# Side-chain swaps in a minibinder for a tetratricopeptide repeat protein

The target is a tetratricopeptide repeat protein from Bacillus licheniformis.

Target sequence: MYHILRAFKIYNNHELYTVRKIQCLFVIAGNYDDLMRHDKALPHLENALELAIEIDNKRLISSAYFNIANCHECMGDIDAAVEYAEKAVEINLKEEYNNLPQSLYYSTQLLFKQKNYERAIEIFLIG

Starting minibinder: MSEKQLKRKKKQIKRLLKSLDPKEAEEIVDKMFEILDAMEKAGVEVSEELKEVLKEIKKELKNQ

The two are predicted to dock like this:
Amino acid sequence: MYHILRAFKIYNNHELYTVRKIQCLFVIAGNYDDLMRHDKALPHLENALELAIEIDNKRLISSAYFNIANCHECMGDIDAAVEYAEKAVEINLKEEYNNLPQSLYYSTQLLFKQKNYERAIEIFLIG
Amino acid sequence: MSEKQLKRKKKQIKRLLKSLDPKEAEEIVDKMFEILDAMEKAGVEVSEELKEVLKEIKKELKNQ
Repeated sequence: MYHILRAFKIYNNHELYTVRKIQCLFVIAGNYDDLMRHDKALPHLENALELAIEIDNKRLISSAYFNIANCHECMGDIDAAVEYAEKAVEINLKEEYNNLPQSLYYSTQLLFKQKNYERAIEIFLIG
Repeated sequence: MSEKQLKRKKKQIKRLLKSLDPKEAEEIVDKMFEILDAMEKAGVEVSEELKEVLKEIKKELKNQ
């Protein structure tokens, strides 16, 4: 009995620690983005994504995809930005998260920049 | 669709079209009508107020 309770406490502390680390990585990446150092922001976001996948936290995975897409957009890589933005939409749709409308509009904007207008309109009219 | 949502959609459409010249923007609005028509034929409920917003935007583009 007590070994099971101790193991559960250790497991909860690990996940909580990992969530806090992911949140710190988002803050660090945001600071680099504010300095226009998107090249330095990206590795932190990719680390956050890896950790979010490790703990299977779908909300944090979706947030990481969105932040990576924004980082690629700022660096001018619109094709990569679209790829990651659509990955975030896929999760938000499956999980029925309240941020789905915002993620659809962001993807619409990126698809417009990509000149993929038919796809952009389809996505926009869904949301 | 609420009045607030419709106003937001109108602003979003205008922002999306801002990077295009008026002829390109008009073509995009026409495509939006085509897709809305296809959605209605497929049985998807389509906002009539959104169609009115699109008509209004198209009229503004023709006046440019």

Every structure and binding effect described here is a computed prediction, and none has been measured.

## The loop after helix 1

Step 1 makes K14R+L20I in the binder, and predicted binding is improved. Position 14, on helix 1, has no lasting contact with the target as either residue. In the following loop, L20 rests against the target's Y117, whereas I20 lies against its F112. The binder's E24 also gains a hydrogen bond to Y117, while its I28 loses contact with target I121. The branched isoleucine may fit these aromatic rings better, though the two swaps are not tested separately. This design becomes the incumbent, the best so far and the basis for the next step.

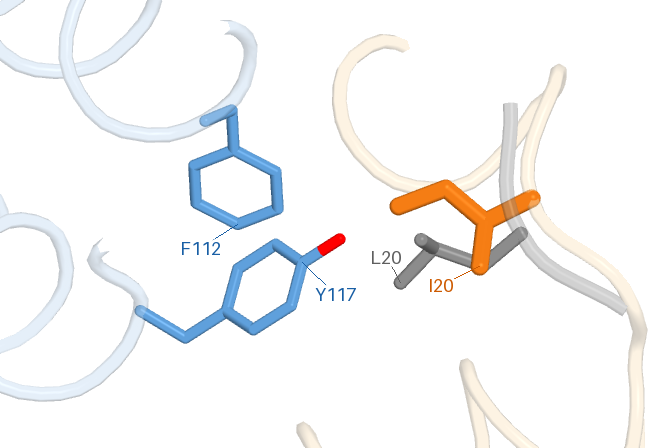
L20I near target F112 and Y117, with the old side chain in gray, the new one in orange and target residues in blue. Dashes in these pictures mark polar contacts in a single prediction; the text goes by what most predictions agree on, which may be fewer bonds.

## The contact faces of helices 1 and 2

Step 2 tries K31R+M39W on helix 2. Computed binding goes down sharply, and the model finds no reliable placement for the binder. In the incumbent, K31 leans on target I121 and M39 just grazes target L125. A rigid tryptophan may be too bulky for that edge, but the arginine could also contribute.

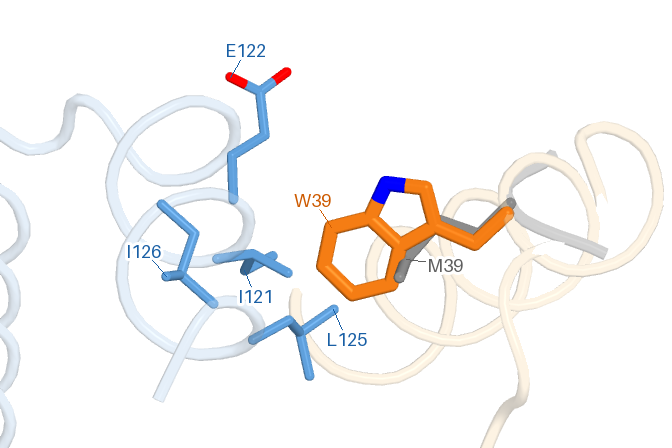
M39W, with the variant laid onto the incumbent's pose, beside target I121, E122, L125 and I126.

With R15M+L16M in step 3, the binder is far less likely to bind, by the model, and its position becomes uncertain. R15 only brushes target Y105, but L16 sits at the heart of the interface, among the target's Y105, T108, Q109, F112 and F124. Methionine is hydrophobic too, yet its longer, unbranched chain may fill that space less snugly.

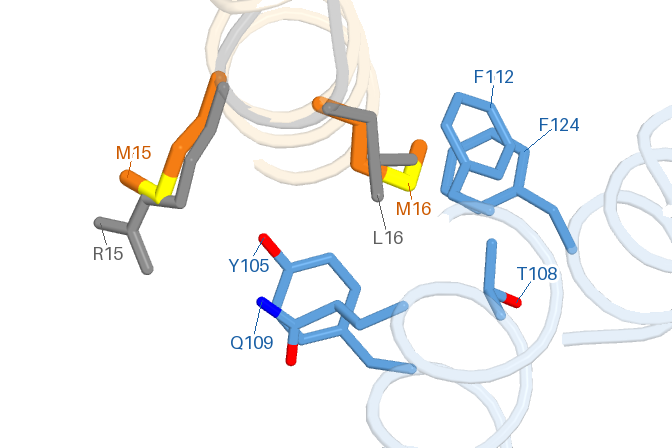
R15M+L16M beside target Y105, T108, Q109, F112 and F124.

Step 4 makes R15N alone, and computed binding goes up. Where the long arginine hardly reaches target Y105, asparagine forms a hydrogen bond to it. A short polar side chain plausibly suits this spot because it offers a bonding partner with little flexibility to give up. N15 joins the incumbent.

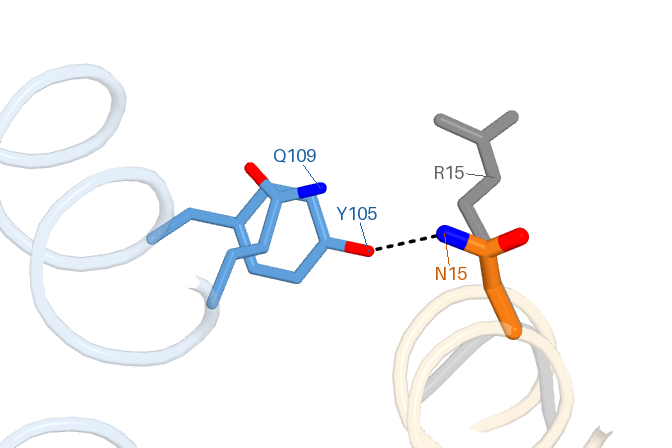
R15N beside target Y105 and Q109.

Step 5 brings Q12F+M32L, and predicted binding is greatly reduced, with no dependable docked structure. The incumbent's Q12, on helix 1, lies against target Y105 and F124, and its M32, on helix 2, against target I121. Both can bend to fit. A stiff ring or a branched leucine may be harder to accommodate, and either could be responsible.

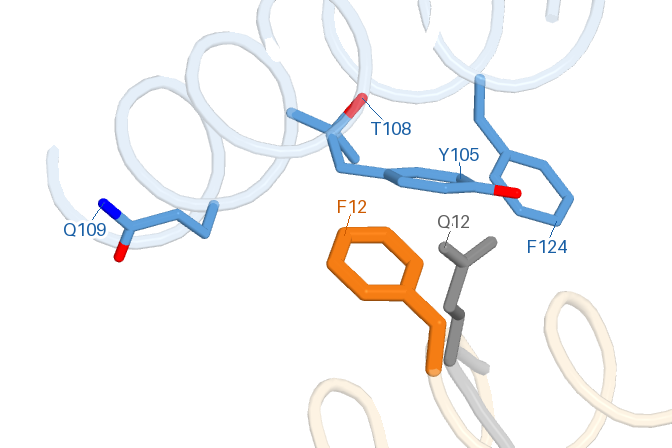
Q12F beside target Y105, T108, Q109 and F124.

For K9E+L16I in step 6, computed binding drops steeply, and again the model cannot settle on an arrangement. K9, on helix 1, normally lies along target F124 and hydrogen-bonds to the backbone of F124 and G127. Glutamate cannot donate hydrogen bonds as lysine does. Isoleucine, meanwhile, branches closer to the backbone than leucine, which may spoil the fit of the binder's position 16.

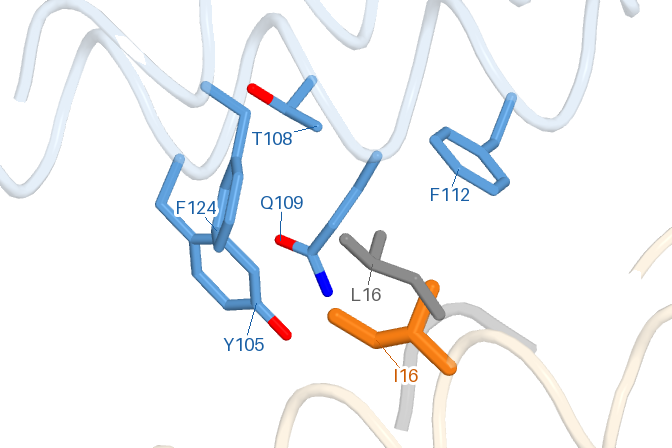
L16I, with the variant laid onto the incumbent's pose, beside target Y105, T108, Q109, F112 and F124.

Step 7 makes I28V+L36M on helix 2, and the binder is more likely to bind, by the model. I28 touches target F112 and Y117, while the smaller V28 touches Y117 and I121. M36 only skims target L125, against which L36 was packed. Elsewhere, the binder's E24 gains a salt bridge to target K115, and N15 loses its hydrogen bond to target Y105. The helix may be settling into a better position, although neither swap can be credited alone. Both pass into the incumbent.

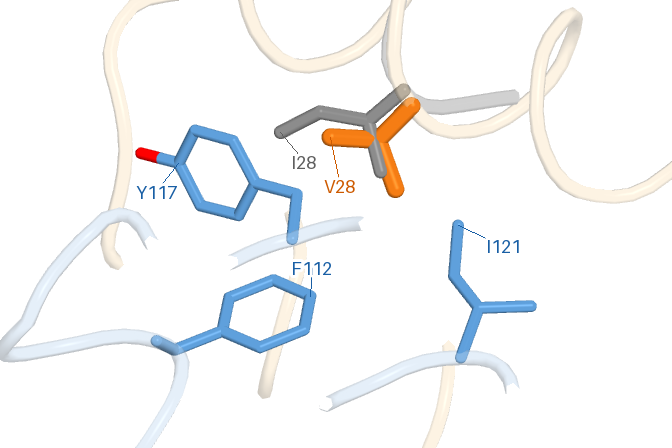
I28V beside target F112, Y117 and I121.

## The edge around target F124, L125 and G127

Step 8 introduces V44I+L50R. Predicted binding is much reduced, and no trustworthy complex emerges. The binder's V44 lies in a loop with no regular target contact, and L50, on helix 3, only grazes target L125. Such sparse contacts do not explain so large a loss.

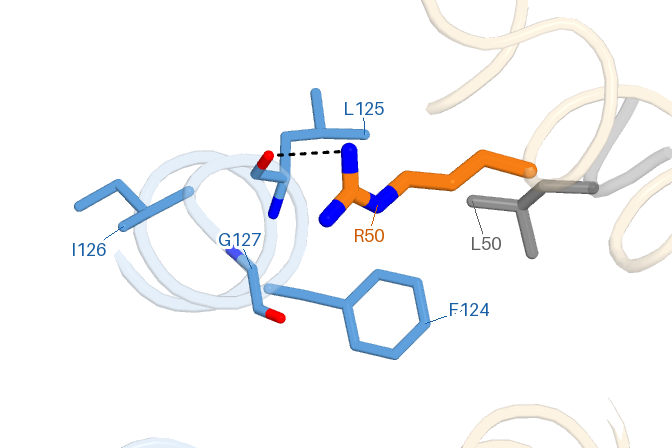
L50R beside target F124, L125, I126 and G127.

Step 9 pairs I13L+L50R, and computed binding goes down. On helix 1, L13 rests on target F124 just as I13 does, and R50 lies more fully against target L125 than L50. The contacts give no clear reason for the decline, and they show that extra contact need not improve a prediction.

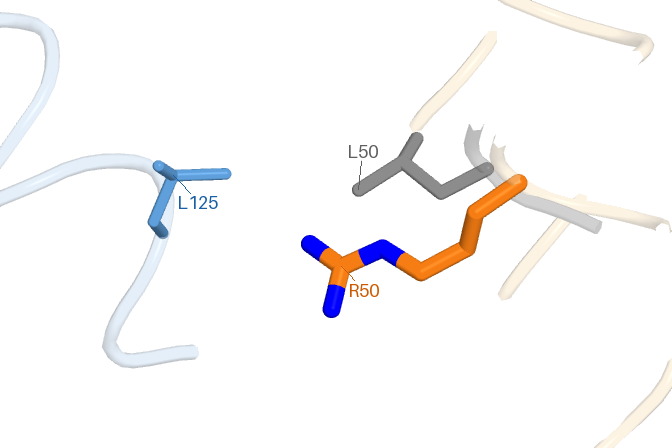
L50R beside target L125.

In step 10, K9F+K31R leaves the binder less likely to bind, by the model. F9 stays against target F124, but its ring cannot make lysine's hydrogen bonds to the backbone of F124 and G127. R31 keeps the contact with target I121 and adds packing and a salt bridge with target E118. The new charge pair is not enough to lift this combination, and it is unclear which swap costs more.

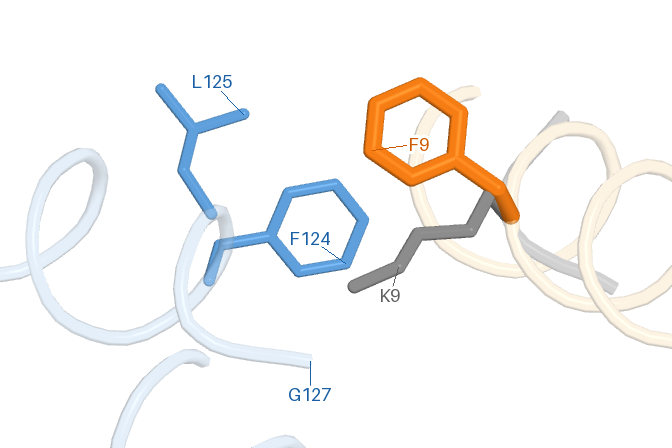
K9F beside target F124, L125 and G127.

With K9F+M39R in step 11, predicted binding is essentially unchanged, so the incumbent stays. F9 again keeps its contact with target F124 without the backbone hydrogen bonds. R39 lies against target L125, which M39 hardly touches, and the hydrocarbon part of its chain may offset a loss at position 9. Alternatively, that loss may be small, which would cast suspicion on K31R in step 10.

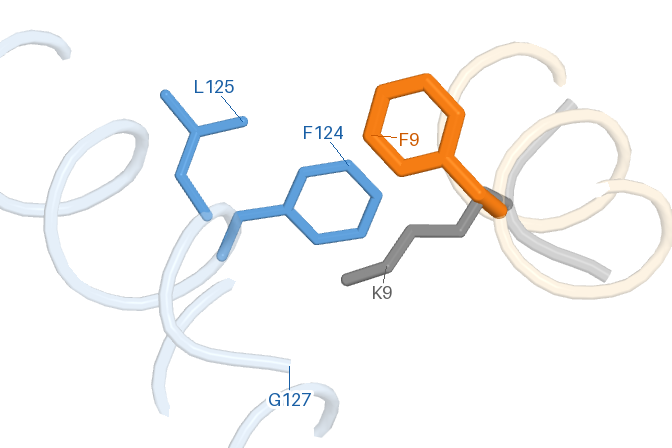
K9F beside target F124, L125 and G127.

Step 12 tests L50R by itself. Computed binding falls a long way, and the binder has no reliable docked position. Here the loss belongs to a single swap, which could also account for step 8. The leucine's faint contact with target L125 does not explain it. One possibility is that L50 supports the binder's own helical packing, and that a charged replacement makes the structure more sensitive to the surrounding sequence.

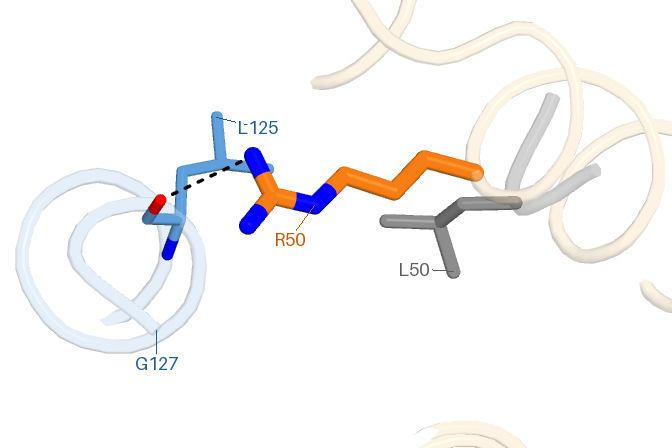
L50R beside target L125 and G127.

## Helix 2 beside target K115 and Y117

Step 13 makes E24Y+V28M, and predicted binding is reduced. The binder's E24 forms a salt bridge with target K115 and both hydrogen-bonds to and lies against target Y117. Y24 keeps no lasting contact at all. M28 trades valine's contact with target I121 for one with F112, while still touching Y117. Losing the glutamate's polar links is a likely cause, though the longer methionine may share the cost.

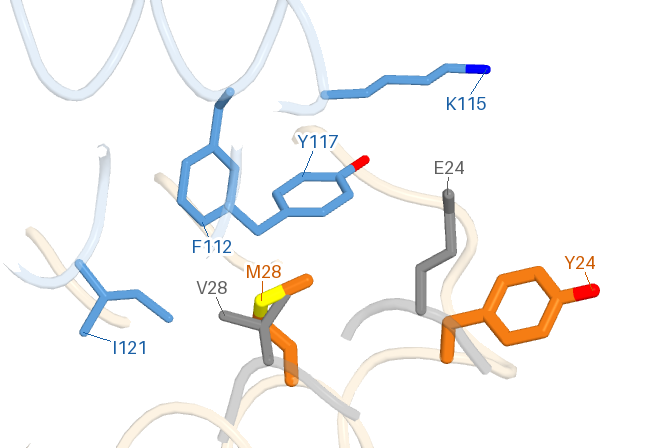
E24Y+V28M beside target F112, K115, Y117 and I121.

## Helices 1 and 3 beside target L125

Step 14 combines K9F+L50R, and the binder is about as likely to bind as the incumbent, by the model. F9 gives up lysine's hydrogen bonds but lies against both target F124 and L125. R50 now hydrogen-bonds to the backbone of target L125 and G127. Arginine seems to take over lysine's role at this end of the target, which may be why a swap predicted to be so damaging alone is tolerated here. The incumbent keeps K9 and L50.

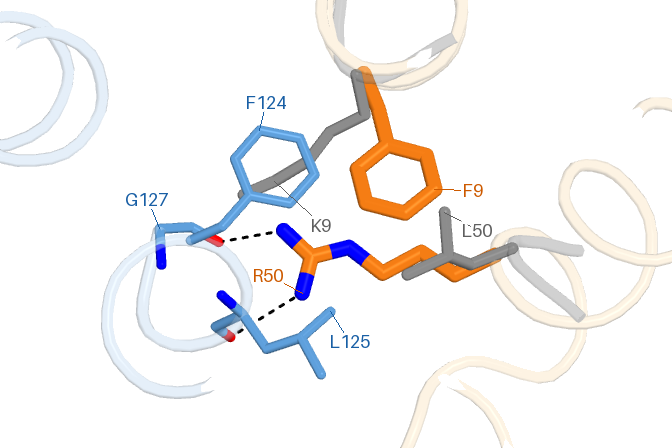
K9F+L50R beside target F124, L125 and G127.

## The surface around target F112 and Y117

Under L16A+V28L in step 15, computed binding goes down heavily, and the model loses a dependable placement. Alanine is too short to span the surface that L16 covers on target Y105, T108, Q109, F112 and F124. Leucine also changes the shape presented to target Y117 and I121. The trimming of the binder's L16 is the stronger suspect, but it is not isolated.

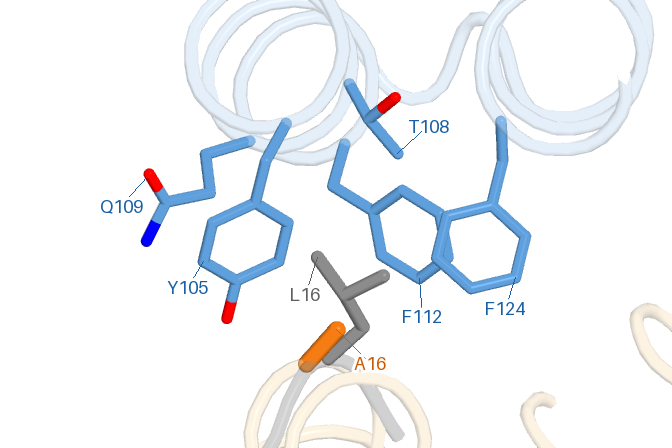
L16A, with the variant laid onto the incumbent's pose, beside target Y105, T108, Q109, F112 and F124.

Step 16 tries R8M+V28A, and predicted binding is strongly reduced. On helix 1, R8 just brushes target P101, and M8 makes no sustained contact. A28 still touches target Y117 but no longer reaches I121, and the binder's K9 loses its hydrogen bond to the backbone of target G127. Alanine may leave a gap that lets the binder shift, although removing the arginine's charge could matter too.

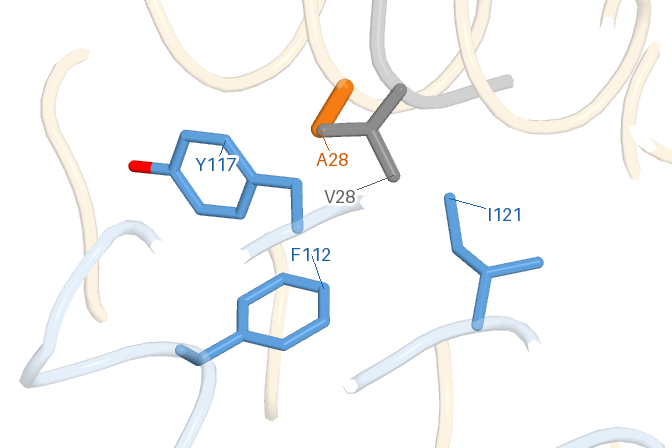
V28A beside target F112, Y117 and I121.

Step 17 makes S19T on helix 1, and computed binding stays about level. Serine and threonine both only skim target F112, so the added methyl group appears to find little to do. The incumbent retains S19.

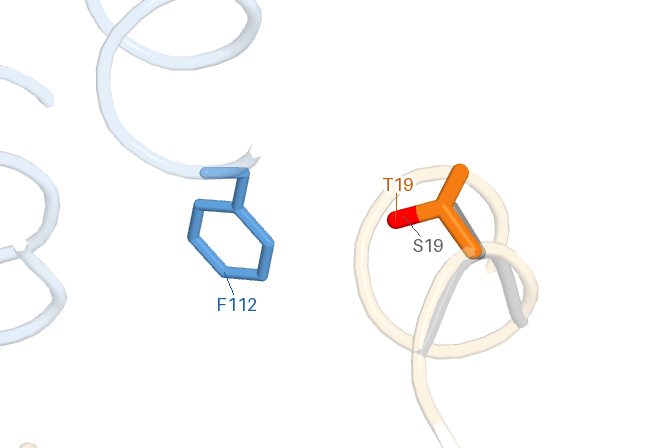
S19T beside target F112.

## What this target wants from a binder

The best design overall is the incumbent from step 7, carrying K14R+R15N+L20I+I28V+L36M. Its predicted binding is greatly improved over the start, and the model is confident in its interface.

Final sequence: MSEKQLKRKKKQIRNLLKSIDPKEAEEVVDKMFEIMDAMEKAGVEVSEELKEVLKEIKKELKNQ

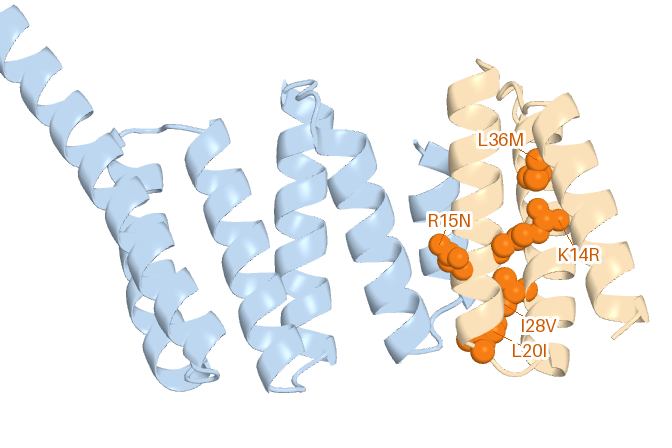
The whole final complex, with the target in pale blue, the binder in pale orange and side chains that differ from the start as orange spheres.

The predictions favor a closely fitted hydrophobic center. The binder's L16 covers target Y105, T108, Q109, F112 and F124, with Q12 and I13 also meeting F124. Every variant replacing L16 fares far worse in the model, though each carries a second swap. I20 lies against target F112 and Y117, and V28 bridges Y117 and I121. Valine appears the best size tried at position 28, again judging from paired swaps. K31, M32 and I35 complete the cover over target I121.

Around that center, the predictions favor well-placed polar groups: glutamate at binder position 24 for target K115 and Y117, and a hydrogen-bond donor for the target backbone near G127, supplied by K9. Asparagine is preferred to arginine at binder position 15, although its hydrogen bond does not persist in the final design.

The predictions argue against reshaping L16, removing E24, shrinking V28 to alanine, or introducing L50R without a compensating swap such as K9F. They also discourage the combinations containing Q12F, K31R or M39W, where individual effects remain unresolved. Added contact with target L125 brings no computed gain in the variants tried, so the model favors preserving the fit around F112, Y117, I121 and F124 over extending that edge.